# Reading an antibody interface with an Idiomarina four-helix bundle protein

Target, a four-helix bundle protein from Idiomarina: MNYEKLWVWQQSTDLAIEIMELFKRFNHQPFYNQVSRCAISIPSNIAEGVTRDSQKDKRRMLIYAIGSAAELQTQIMLAQKMQWLSEKQAKDLLHRSKRIYVGLNRLKKRME

Starting antibody Fv: VH: QVQLVQSGAEVKKPGSSVKVSCKASGYTFINHPINWVRQAPGQGLEYLGIINPKYDYTNYNEKFKGRVTITADKSTSTAYMELSSLRSEDTAVYYCARDVKTVVGSDDKSDVWGQGTMVTVSS VL: DVVMTQSPLSLPVTLGQPASISCRSSQSSDDPDVFIDIYWFQQRPGQSPRRLIYQVSNRDSGVPDRFSGSGSGTDFTLKISRVEAEDVGVYYCMQQVQDSKTFGQGTKLEIK

Here is the predicted structure of the unmutated complex.
């Protein structure tokens, strides 16, 4: 079982690394801690879900990943409103998080 | 300067295979997936598939699944597209094209296409 | 199989006048697990294709501002506010859903 071959894992891993790099020197520690944890949790829950034995357990872990993707979208919008991200940066990050969100829902659907 | 240079034109017999190369330069090869697209004479663009060298990920248009294989050699920054069991309708110009960069904070969304490789399938 | 339908297939336009090209996806827009993304390409006679618009509405670097993309759901449009002689060629929309990509049939733009 190789979650590294899943498109959603690859995309969410890239996004998490990019989020952490964007904010690694950020002065607002509570926001950095929350956005980093949220971004990391997406690929982490995908990897855990793929290793589960039952489709029900796999589906539950994907539901957690979907929740984290929605939370991340909100955090990116907050950073945009605070002008911590440029309009172009925020637009790109939101677009990518939306594609991951949709991709996770597709994968969850395959878990019955 | 970002560039994709493809191998030269080929003439093939039906039933054989062709392998087209796409050499990348001027950027970090694994940061951008490579798409493959073809265009039969007088026809529109037709998507073949993609390789993401960073994850060794491939995905193919279902029409060509089983006949197309896309690979990459990271040490030479070169992508390859192989099409097997050639038919006359596979006569086309084959293009490689760079996909969107995934690196943080980069606006490198530059569109880069190879020059095209004419593949002619005739008996 | 996903089909992208372009309209019109042939578009004669007077210099300086606007042009509009439509693209419709056969992909269901009712599915919450589907996020349709649209790209527009131009192919001048004898040249490789060139991307004009990515992610529905973003112009690529070096693309004149007379080109604009819009749309949502399954219906998308490329507009040229004032057609110039250099705009002659074939225009393609391309849908992306996850990692799957599909081109429309093409629209040949000509100066009448």
């Amino acid at each position: 079982m190789n979650y590294e071959k899943l498109w959603v894992w690859q995309q969410s891993t890239d996004l998490a690394i990019e989020i952490m790099e964007l904010f690694k020197r950020f002065n607002h520690q509570p926001f950095y801690n929350q956005v980093s944890r949220c971004a990391i949790s997406i690929p982490s829950n995908i990897a855990e879900g793929v290793t589960r034995d039952s489709q029900k357990d796999k589906r539950r872990m994907l539901i957690y990943a979907i929740g984290s993707a929605a939370e991340l979208q909100t955090q990116i919008m907050l950073a945009q409103k605070m002008q911590w991200l440029s309009e172009k940066q925020a637009k790109d990050l939101l677009h990518r998080s939306k594609r991951i969100y949709v991709g996770l829902n597709r994968l969850k659907k395959r878990m019955e | 300067q970002v560039q994709l240079v493809q191998s030269g034109a080929e003439v093939k017999k039906p039933g054989s295979s062709v392998k087209v190369s796409c050499k990348a330069s001027g950027y970090t090869f694994i940061n951008h997936p490579i798409n493959w697209v073809r265009q039969a004479p007088g026809q529109g663009l037709e998507y073949l598939g993609i390789i993401n060298p960073k994850y060794d990920y491939t995905n193919y248009n279902e029409k060509f699944k089983g006949r197309v294989t896309i690979t990459a050699d990271k040490s030479t920054s070169t992508a390859y597209m192989e099409l097997s069991s050639l038919r006359s309708e596979d006569t086309a110009v084959y293009y490689c094209a760079r996909d969107v960069k995934t690196v943080v904070g980069s606006d490198d969304k530059s569109d880069v296409w190879g020059q095209g490789t004419m593949v002619t399938v005739s008996s | 199989d996903v089909v992208m339908t372009q309209s019109p297939l042939s578009l004669p336009v007077t210099l300086g006048q606007p042009a509009s090209i439509s693209c419709r996806s056969s992909q269901s827009s009712d599915d919450p697990d589907v996020f349709i993304d649209i790209y527009w390409f131009q192919q001048r006679p004898g040249q490789s294709p060139r991307r004009l618009i990515y992610q529905v509405s973003n112009r690529d670097s070096g693309v004149p501002d007379r080109f604009s993309g819009s749309g949502s759901g399954t219906d998308f449009t490329l507009k040229i506010s004032r057609v110039e002689a250099e705009d002659v060629g074939v225009y393609y929309c391309m849908q992306q859903v996850q990692d799957s990509k599909t081109f429309g049939q093409g629209t040949k733009l000509e100066i009448k």

The site is helical. Target residues Trp7, Trp9, Gln10, Asp14, Glu18 and Leu22 mostly face the heavy chain, while a largely basic stretch from His95 to Lys109 faces the light chain. Binder residues carry H: (heavy) or L: (light), target residues have no prefix, and numbering is sequential along each chain. All structures and outcomes are computed, not measured, and may be mistaken.

## Design 1

Problem: H:Tyr55 lies against Trp9 and Gln10 and hydrogen-bonds to Asp14, while L:Asp99 rests on Trp7. Is H:Y55T/L:D99S worth synthesizing for tighter binding?

Solution: No, it is predicted to bind far worse than the start, which remains the running best. No reliable pose emerges, so contacts cannot explain why.

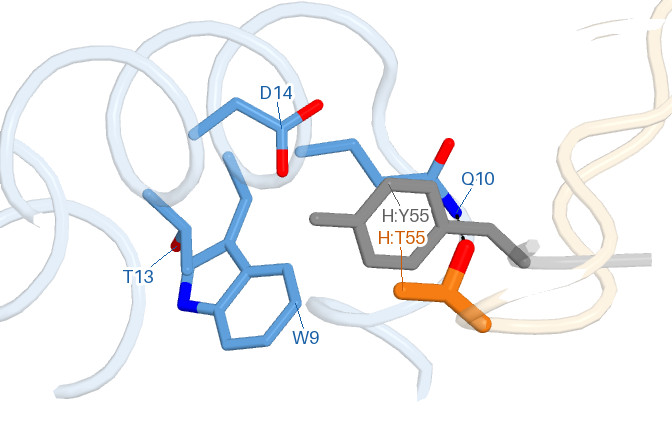
H:Y55T, with the old side chain gray, the new one orange, and target Trp9, Gln10, Thr13 and Asp14 blue. These views use one predicted model apiece and draw its polar contacts as dashes; the text goes by what most predictions agree on, which may be fewer bonds.

## Design 2

Problem: In CDR-L2, L:Gln55 leans on His95 and L:Ser57 grazes Lys91. Will L:Q55K/L:S57I bind worse?

Solution: Yes, worse, by prediction. The lysine keeps His95 and forms a salt bridge with Asp92, while the isoleucine finds no lasting partner. Nearby basic residues may offset the new bridge.

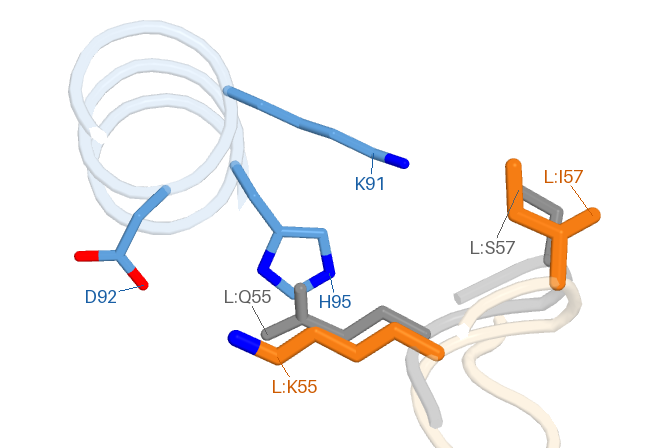
L:Q55K/L:S57I with Lys91, Asp92 and His95.

## Design 3

Problem: In CDR-H3, H:Thr102 brushes Glu18 and Arg96, and H:Val103 brushes Glu18. Does H:T102E/H:V103S favour binding or disfavour it?

Solution: It favours predicted binding and becomes the running best. The glutamate pairs with Arg99 and makes a backbone hydrogen bond with Arg96. The serine touches lightly, but neighbouring H:Val104 gains a backbone bond to Glu18 and contact with Leu93. Either swap may help seat the loop.

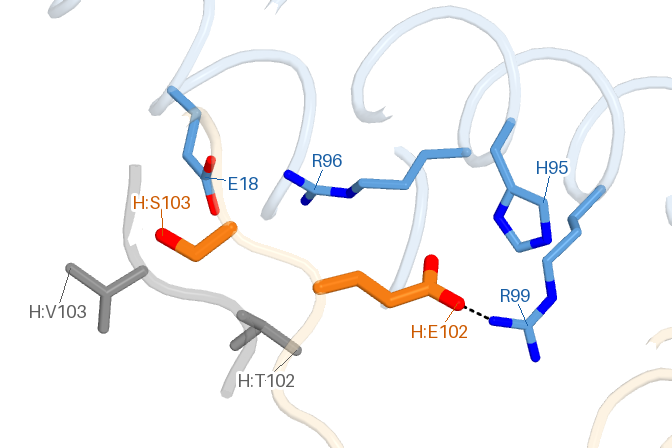
H:T102E/H:V103S with Glu18, Arg96 and Arg99, the old binder overlaid on the new pose.

## Design 4

Problem: L:Val34 skims Val102, L:Gln96 skims Arg99, and L:Asp99 rests on Trp7. Where does L:V34M/L:Q96W/L:D99I stand against the running best?

Solution: Far behind in predicted binding. The methionine stays peripheral, the tryptophan meets Arg99, and the isoleucine meets Trp7, which L:Gln98 loses. Added bulk may crowd CDR-L3.

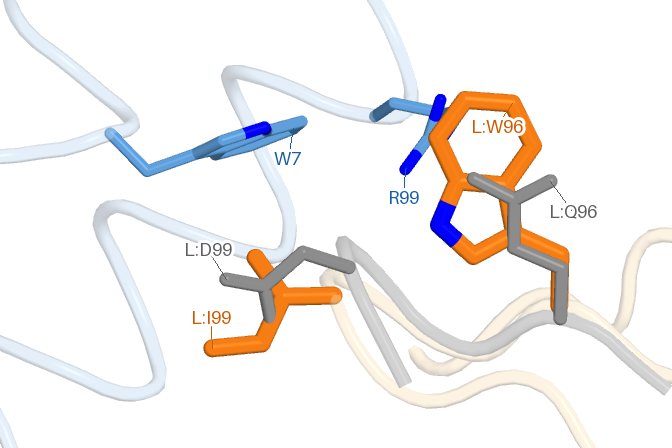
L:Q96W/L:D99I with Trp7 and Arg99.

## Design 5

Problem: L:Gln98 hydrogen-bonds to Arg99 and Arg106 and, like L:Asp99, contacts Trp7. Does L:Q98E/L:D99A disrupt association?

Solution: No, predicted association improves, and both swaps carry forward. The glutamate keeps Trp7 and forms a salt bridge with Arg106, while the alanine scarcely reaches Trp7. Elsewhere, H:Asp56 gains a backbone bond to Lys5. Moving the negative charge plausibly gives it a better partner.

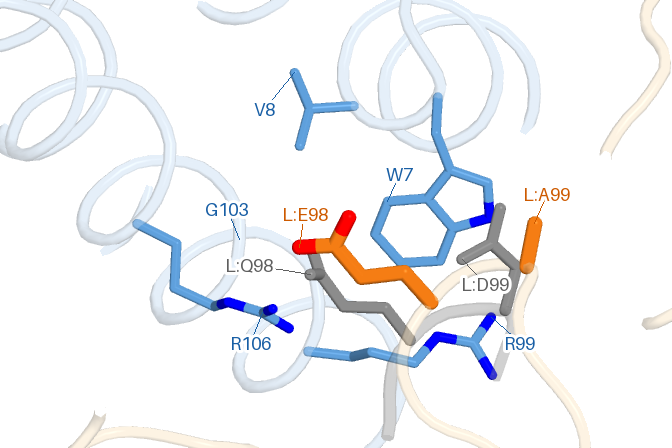
L:Q98E/L:D99A with Trp7, Arg99 and Arg106.

## Design 6

Problem: L:Asp33 forms a salt bridge with Lys109, and L:Ala99 grazes Trp7. Which way does L:D33G/L:A99L shift affinity?

Solution: Sharply downward, the prediction says. Leucine settles against Trp7, but the Lys109 bridge disappears, as does one between L:Asp37 and Arg99. Glycine may cost CDR-L1 both charge pairing and rigidity.

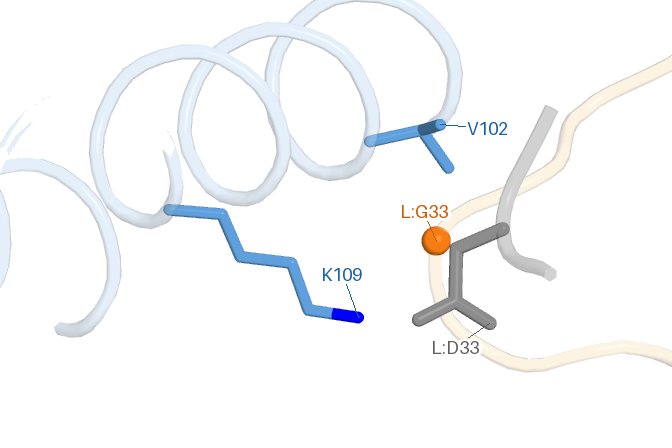
L:D33G with Val102 and Lys109.

## Design 7

Problem: L:Phe35 nestles among His95, Lys98, Arg99 and Val102, and framework L:Tyr54 hydrogen-bonds to Lys88. Is L:F35E/L:Y54D worth making for tighter binding?

Solution: No, expect much weaker binding. Neither acid holds a target contact. Although this helix is basic, charge apparently cannot replace a ring lying against the nonpolar parts of its side chains.

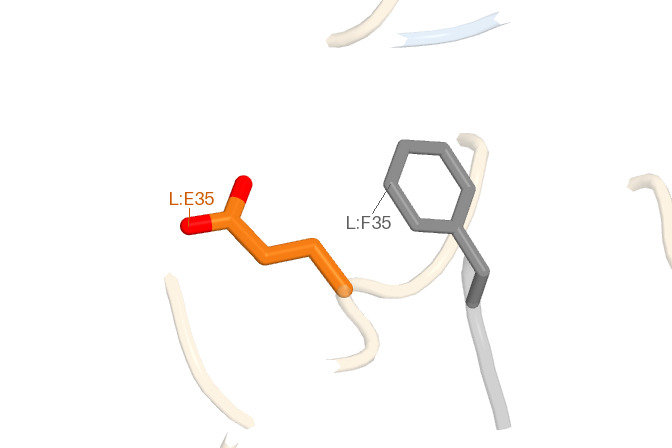
L:F35E, the old binder overlaid on the new pose, with no target residue near enough to draw.

## Design 8

Problem: H:Tyr55 contacts Trp9, Gln10 and Asp14, H:Glu102 pairs with Arg96 and Arg99, and L:Ala99 skims Trp7. Will H:Y55R/H:E102S/L:A99V bind worse?

Solution: Yes, far worse, as modelled. The arginine pairs with Asp14, but H:Lys54 loses its own bridge there. The serine gives up the glutamate's bridges, and the valine meets Trp7. Lost ring packing and charge pairing could both contribute.

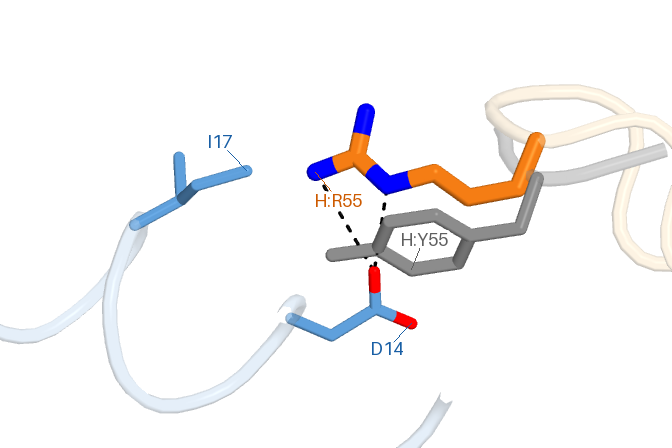
H:Y55R with Asp14 and Ile17, the old binder overlaid on the new pose.

## Design 9

Problem: L:Phe35 sits among His95, Lys98, Arg99 and Val102, while L:Glu98 engages Trp7 and Arg106. Does L:F35R/L:E98Y favour binding or disfavour it?

Solution: It strongly disfavours predicted binding. Without a trustworthy pose, repulsion from the basic helix is only a guess.

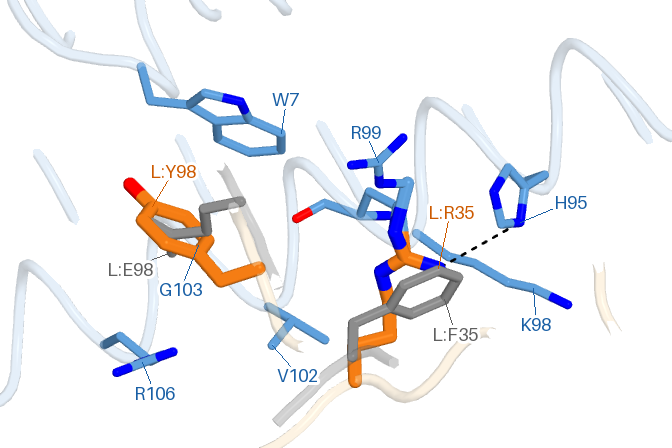
L:F35R/L:E98Y with Trp7, His95, Lys98, Arg99, Val102 and Arg106.

## Design 10

Problem: H:Tyr55 covers the patch around Gln10, and L:Phe35 the patch around Arg99. Where does H:Y55R/L:F35H stand against the running best?

Solution: Far behind in computed binding. The arginine touches Gln10 and again takes Asp14 from H:Lys54, while the histidine makes no stable contact. Its smaller, more polar ring seems a poor substitute for phenylalanine.

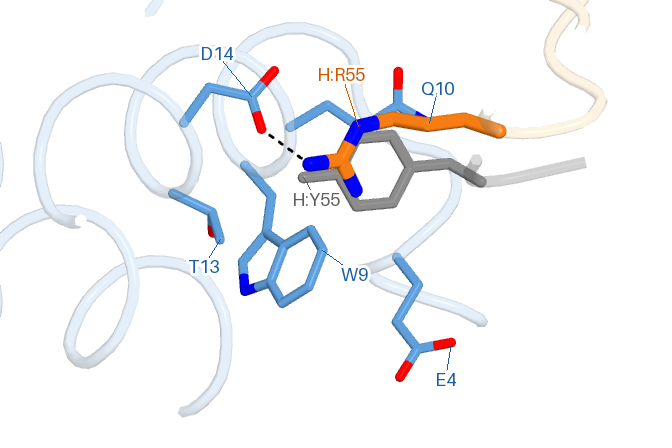
H:Y55R with Trp9, Gln10, Thr13 and Asp14.

## Design 11

Problem: H:Glu102 pairs with Arg96 and Arg99, H:Gly105 makes a backbone bond to Asp92, and L:Asp30 has no regular partner. Does H:E102T/H:G105L/L:D30L disrupt association?

Solution: No, modelled association strengthens, making this the running best. The restored threonine hydrogen-bonds to Asp92, H:Leu105 lies across Glu18, Glu21 and Leu22, and L:Leu30 stays unengaged. The new packing may outweigh the lost salt bridges, though no swap is tested alone.

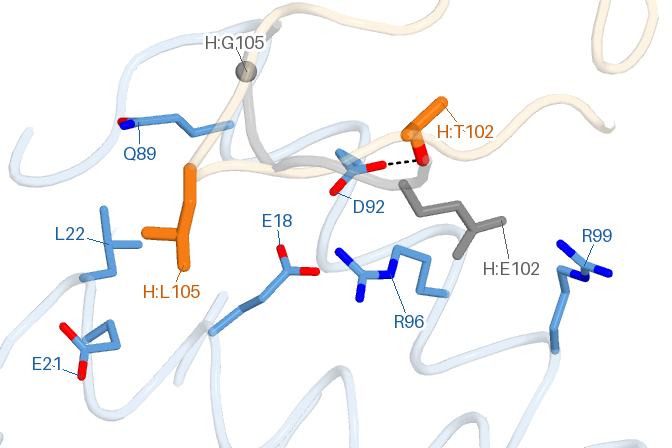
H:E102T/H:G105L with Glu18, Glu21, Leu22, Asp92, Arg96 and Arg99.

## Design 12

Problem: H:Tyr57 rests on Lys5 and Gln10, L:Asp37 bonds to His95 and Arg99, and L:Glu98 engages Trp7 and Arg106. Which way does H:Y57N/L:D37N/L:E98D move affinity?

Solution: Predicted affinity drops steeply. H:Asn57 hardly reaches the target, neutral L:Asn37 loses the Arg99 bridge, and L:Asp98 keeps Arg106 but leaves Trp7. Both reach and charge probably matter.

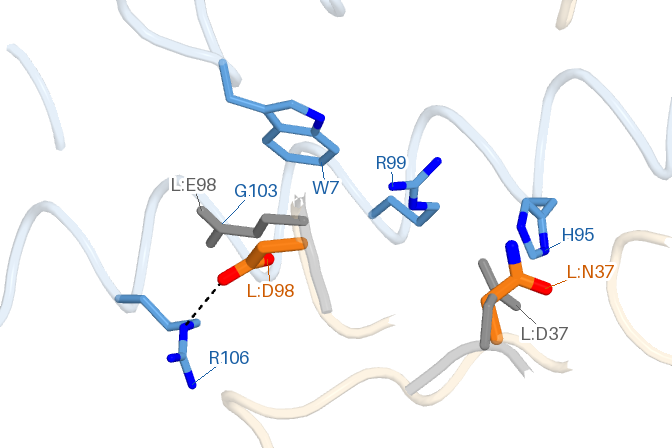
L:D37N/L:E98D with Trp7, His95, Arg99 and Arg106.

## Design 13

Problem: H:Tyr55 contacts Lys5, Trp9, Gln10 and Asp14, H:Tyr57 shares Lys5 and Gln10, and L:Asp37 holds His95 and Arg99. Is H:Y55T/H:Y57F/L:D37G worth synthesizing?

Solution: No, predicted binding is far weaker. The pose shifts, with the phenylalanine on Trp9, Gln10 and Thr13, the threonine barely engaged and the glycine out of contact. The binder may have lost anchors on both helices.

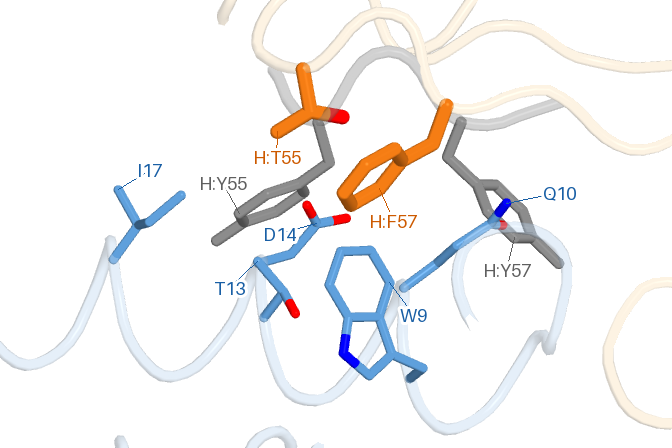
H:Y55T/H:Y57F with Trp9, Gln10, Thr13 and Asp14, the old binder overlaid on the new pose.

## Design 14

Problem: H:Tyr55 covers Trp9 and Gln10 and bonds to Asp14, while L:Asp37 bonds to His95 and Arg99. Will H:Y55I/L:D37Y bind worse?

Solution: Yes, much worse, by prediction. The isoleucine retains only Gln10. The new tyrosine hydrogen-bonds to His95 and Arg99 but offers no salt bridge, so it probably cannot make up the losses.

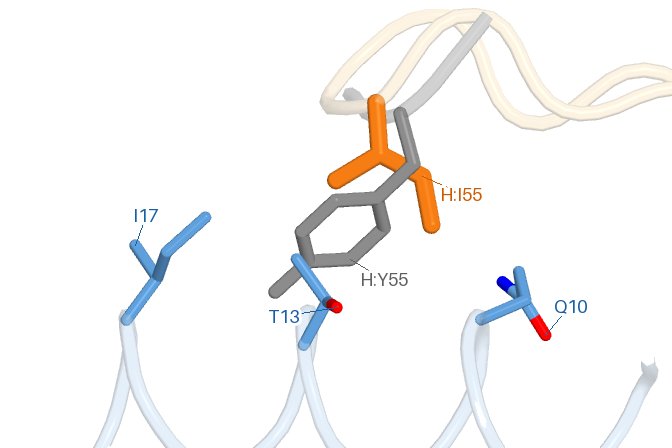
H:Y55I with Gln10, Thr13 and Ile17, the old binder overlaid on the new pose.

## Design 15

Problem: H:Lys101 brushes Asp14 and Glu18, and L:Ala99 brushes Trp7. Does H:K101R/L:A99W favour binding or disfavour it?

Solution: It disfavours modelled binding. The arginine only skims Glu18. The tryptophan contacts Trp7 and Gln10, but H:Tyr55 and H:Asp56 lose their backbone bonds to Lys5, suggesting that its bulk disturbs CDR-H2.

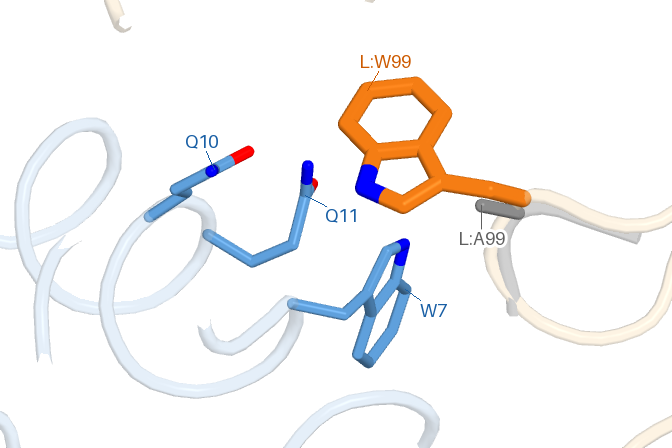
L:A99W with Trp7, Gln10 and Gln11.

## Design 16

Problem: L:Val97 lightly touches Arg106, as L:Ala99 does Trp7. Where does L:V97Y/L:A99F stand against the running best?

Solution: Behind it in predicted binding. The tyrosine hydrogen-bonds to Arg106 and the phenylalanine meets Trp7 and Gln10, yet H:Tyr55 loses Lys5 and H:Tyr57 loses Gln10. Again, new light-chain contacts may come at the heavy chain's expense.

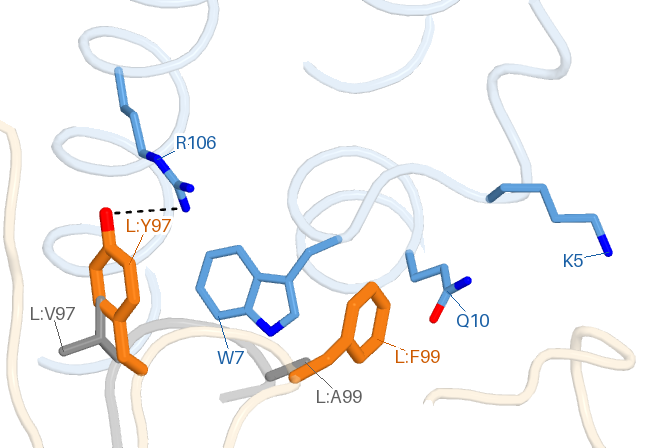
L:V97Y/L:A99F with Lys5, Trp7, Gln10 and Arg106.

## What this target wants

Design 11 is the overall best and is predicted to bind far better than the start. It carries H:V103S/H:G105L/L:D30L/L:Q98E/L:D99A.

Its sequence: VH: QVQLVQSGAEVKKPGSSVKVSCKASGYTFINHPINWVRQAPGQGLEYLGIINPKYDYTNYNEKFKGRVTITADKSTSTAYMELSSLRSEDTAVYYCARDVKTSVLSDDKSDVWGQGTMVTVSS VL: DVVMTQSPLSLPVTLGQPASISCRSSQSSLDPDVFIDIYWFQQRPGQSPRRLIYQVSNRDSGVPDRFSGSGSGTDFTLKISRVEAEDVGVYYCMQQVEASKTFGQGTKLEIK

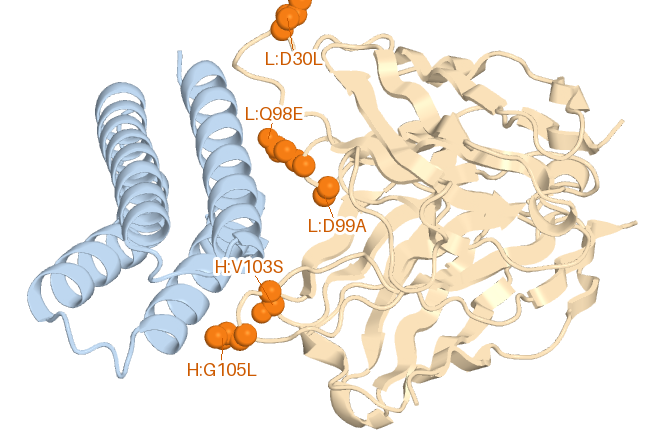
The final complex, target pale blue and binder pale orange, with side chains that differ from the start as orange spheres.

The predictions favour aromatic anchors: H:Tyr55 against Trp9, Gln10 and Asp14, and L:Phe35 among His95, Lys98, Arg99 and Val102. They also favour matched charges, with L:Asp33, L:Asp37 and L:Glu98 facing Lys109, Arg99 and Arg106 respectively, and H:Lys54 facing Asp14. In CDR-H3, the preferred combination is small, polar H:Thr102 and H:Ser103, followed by hydrophobic H:Val104 and H:Leu105 near Leu22.

Because swaps always come in groups, these preferences are inferences. The predictions argue against replacing either aromatic anchor, removing those light-chain acids or enlarging L:Ala99, and against adding a contact that displaces an existing one.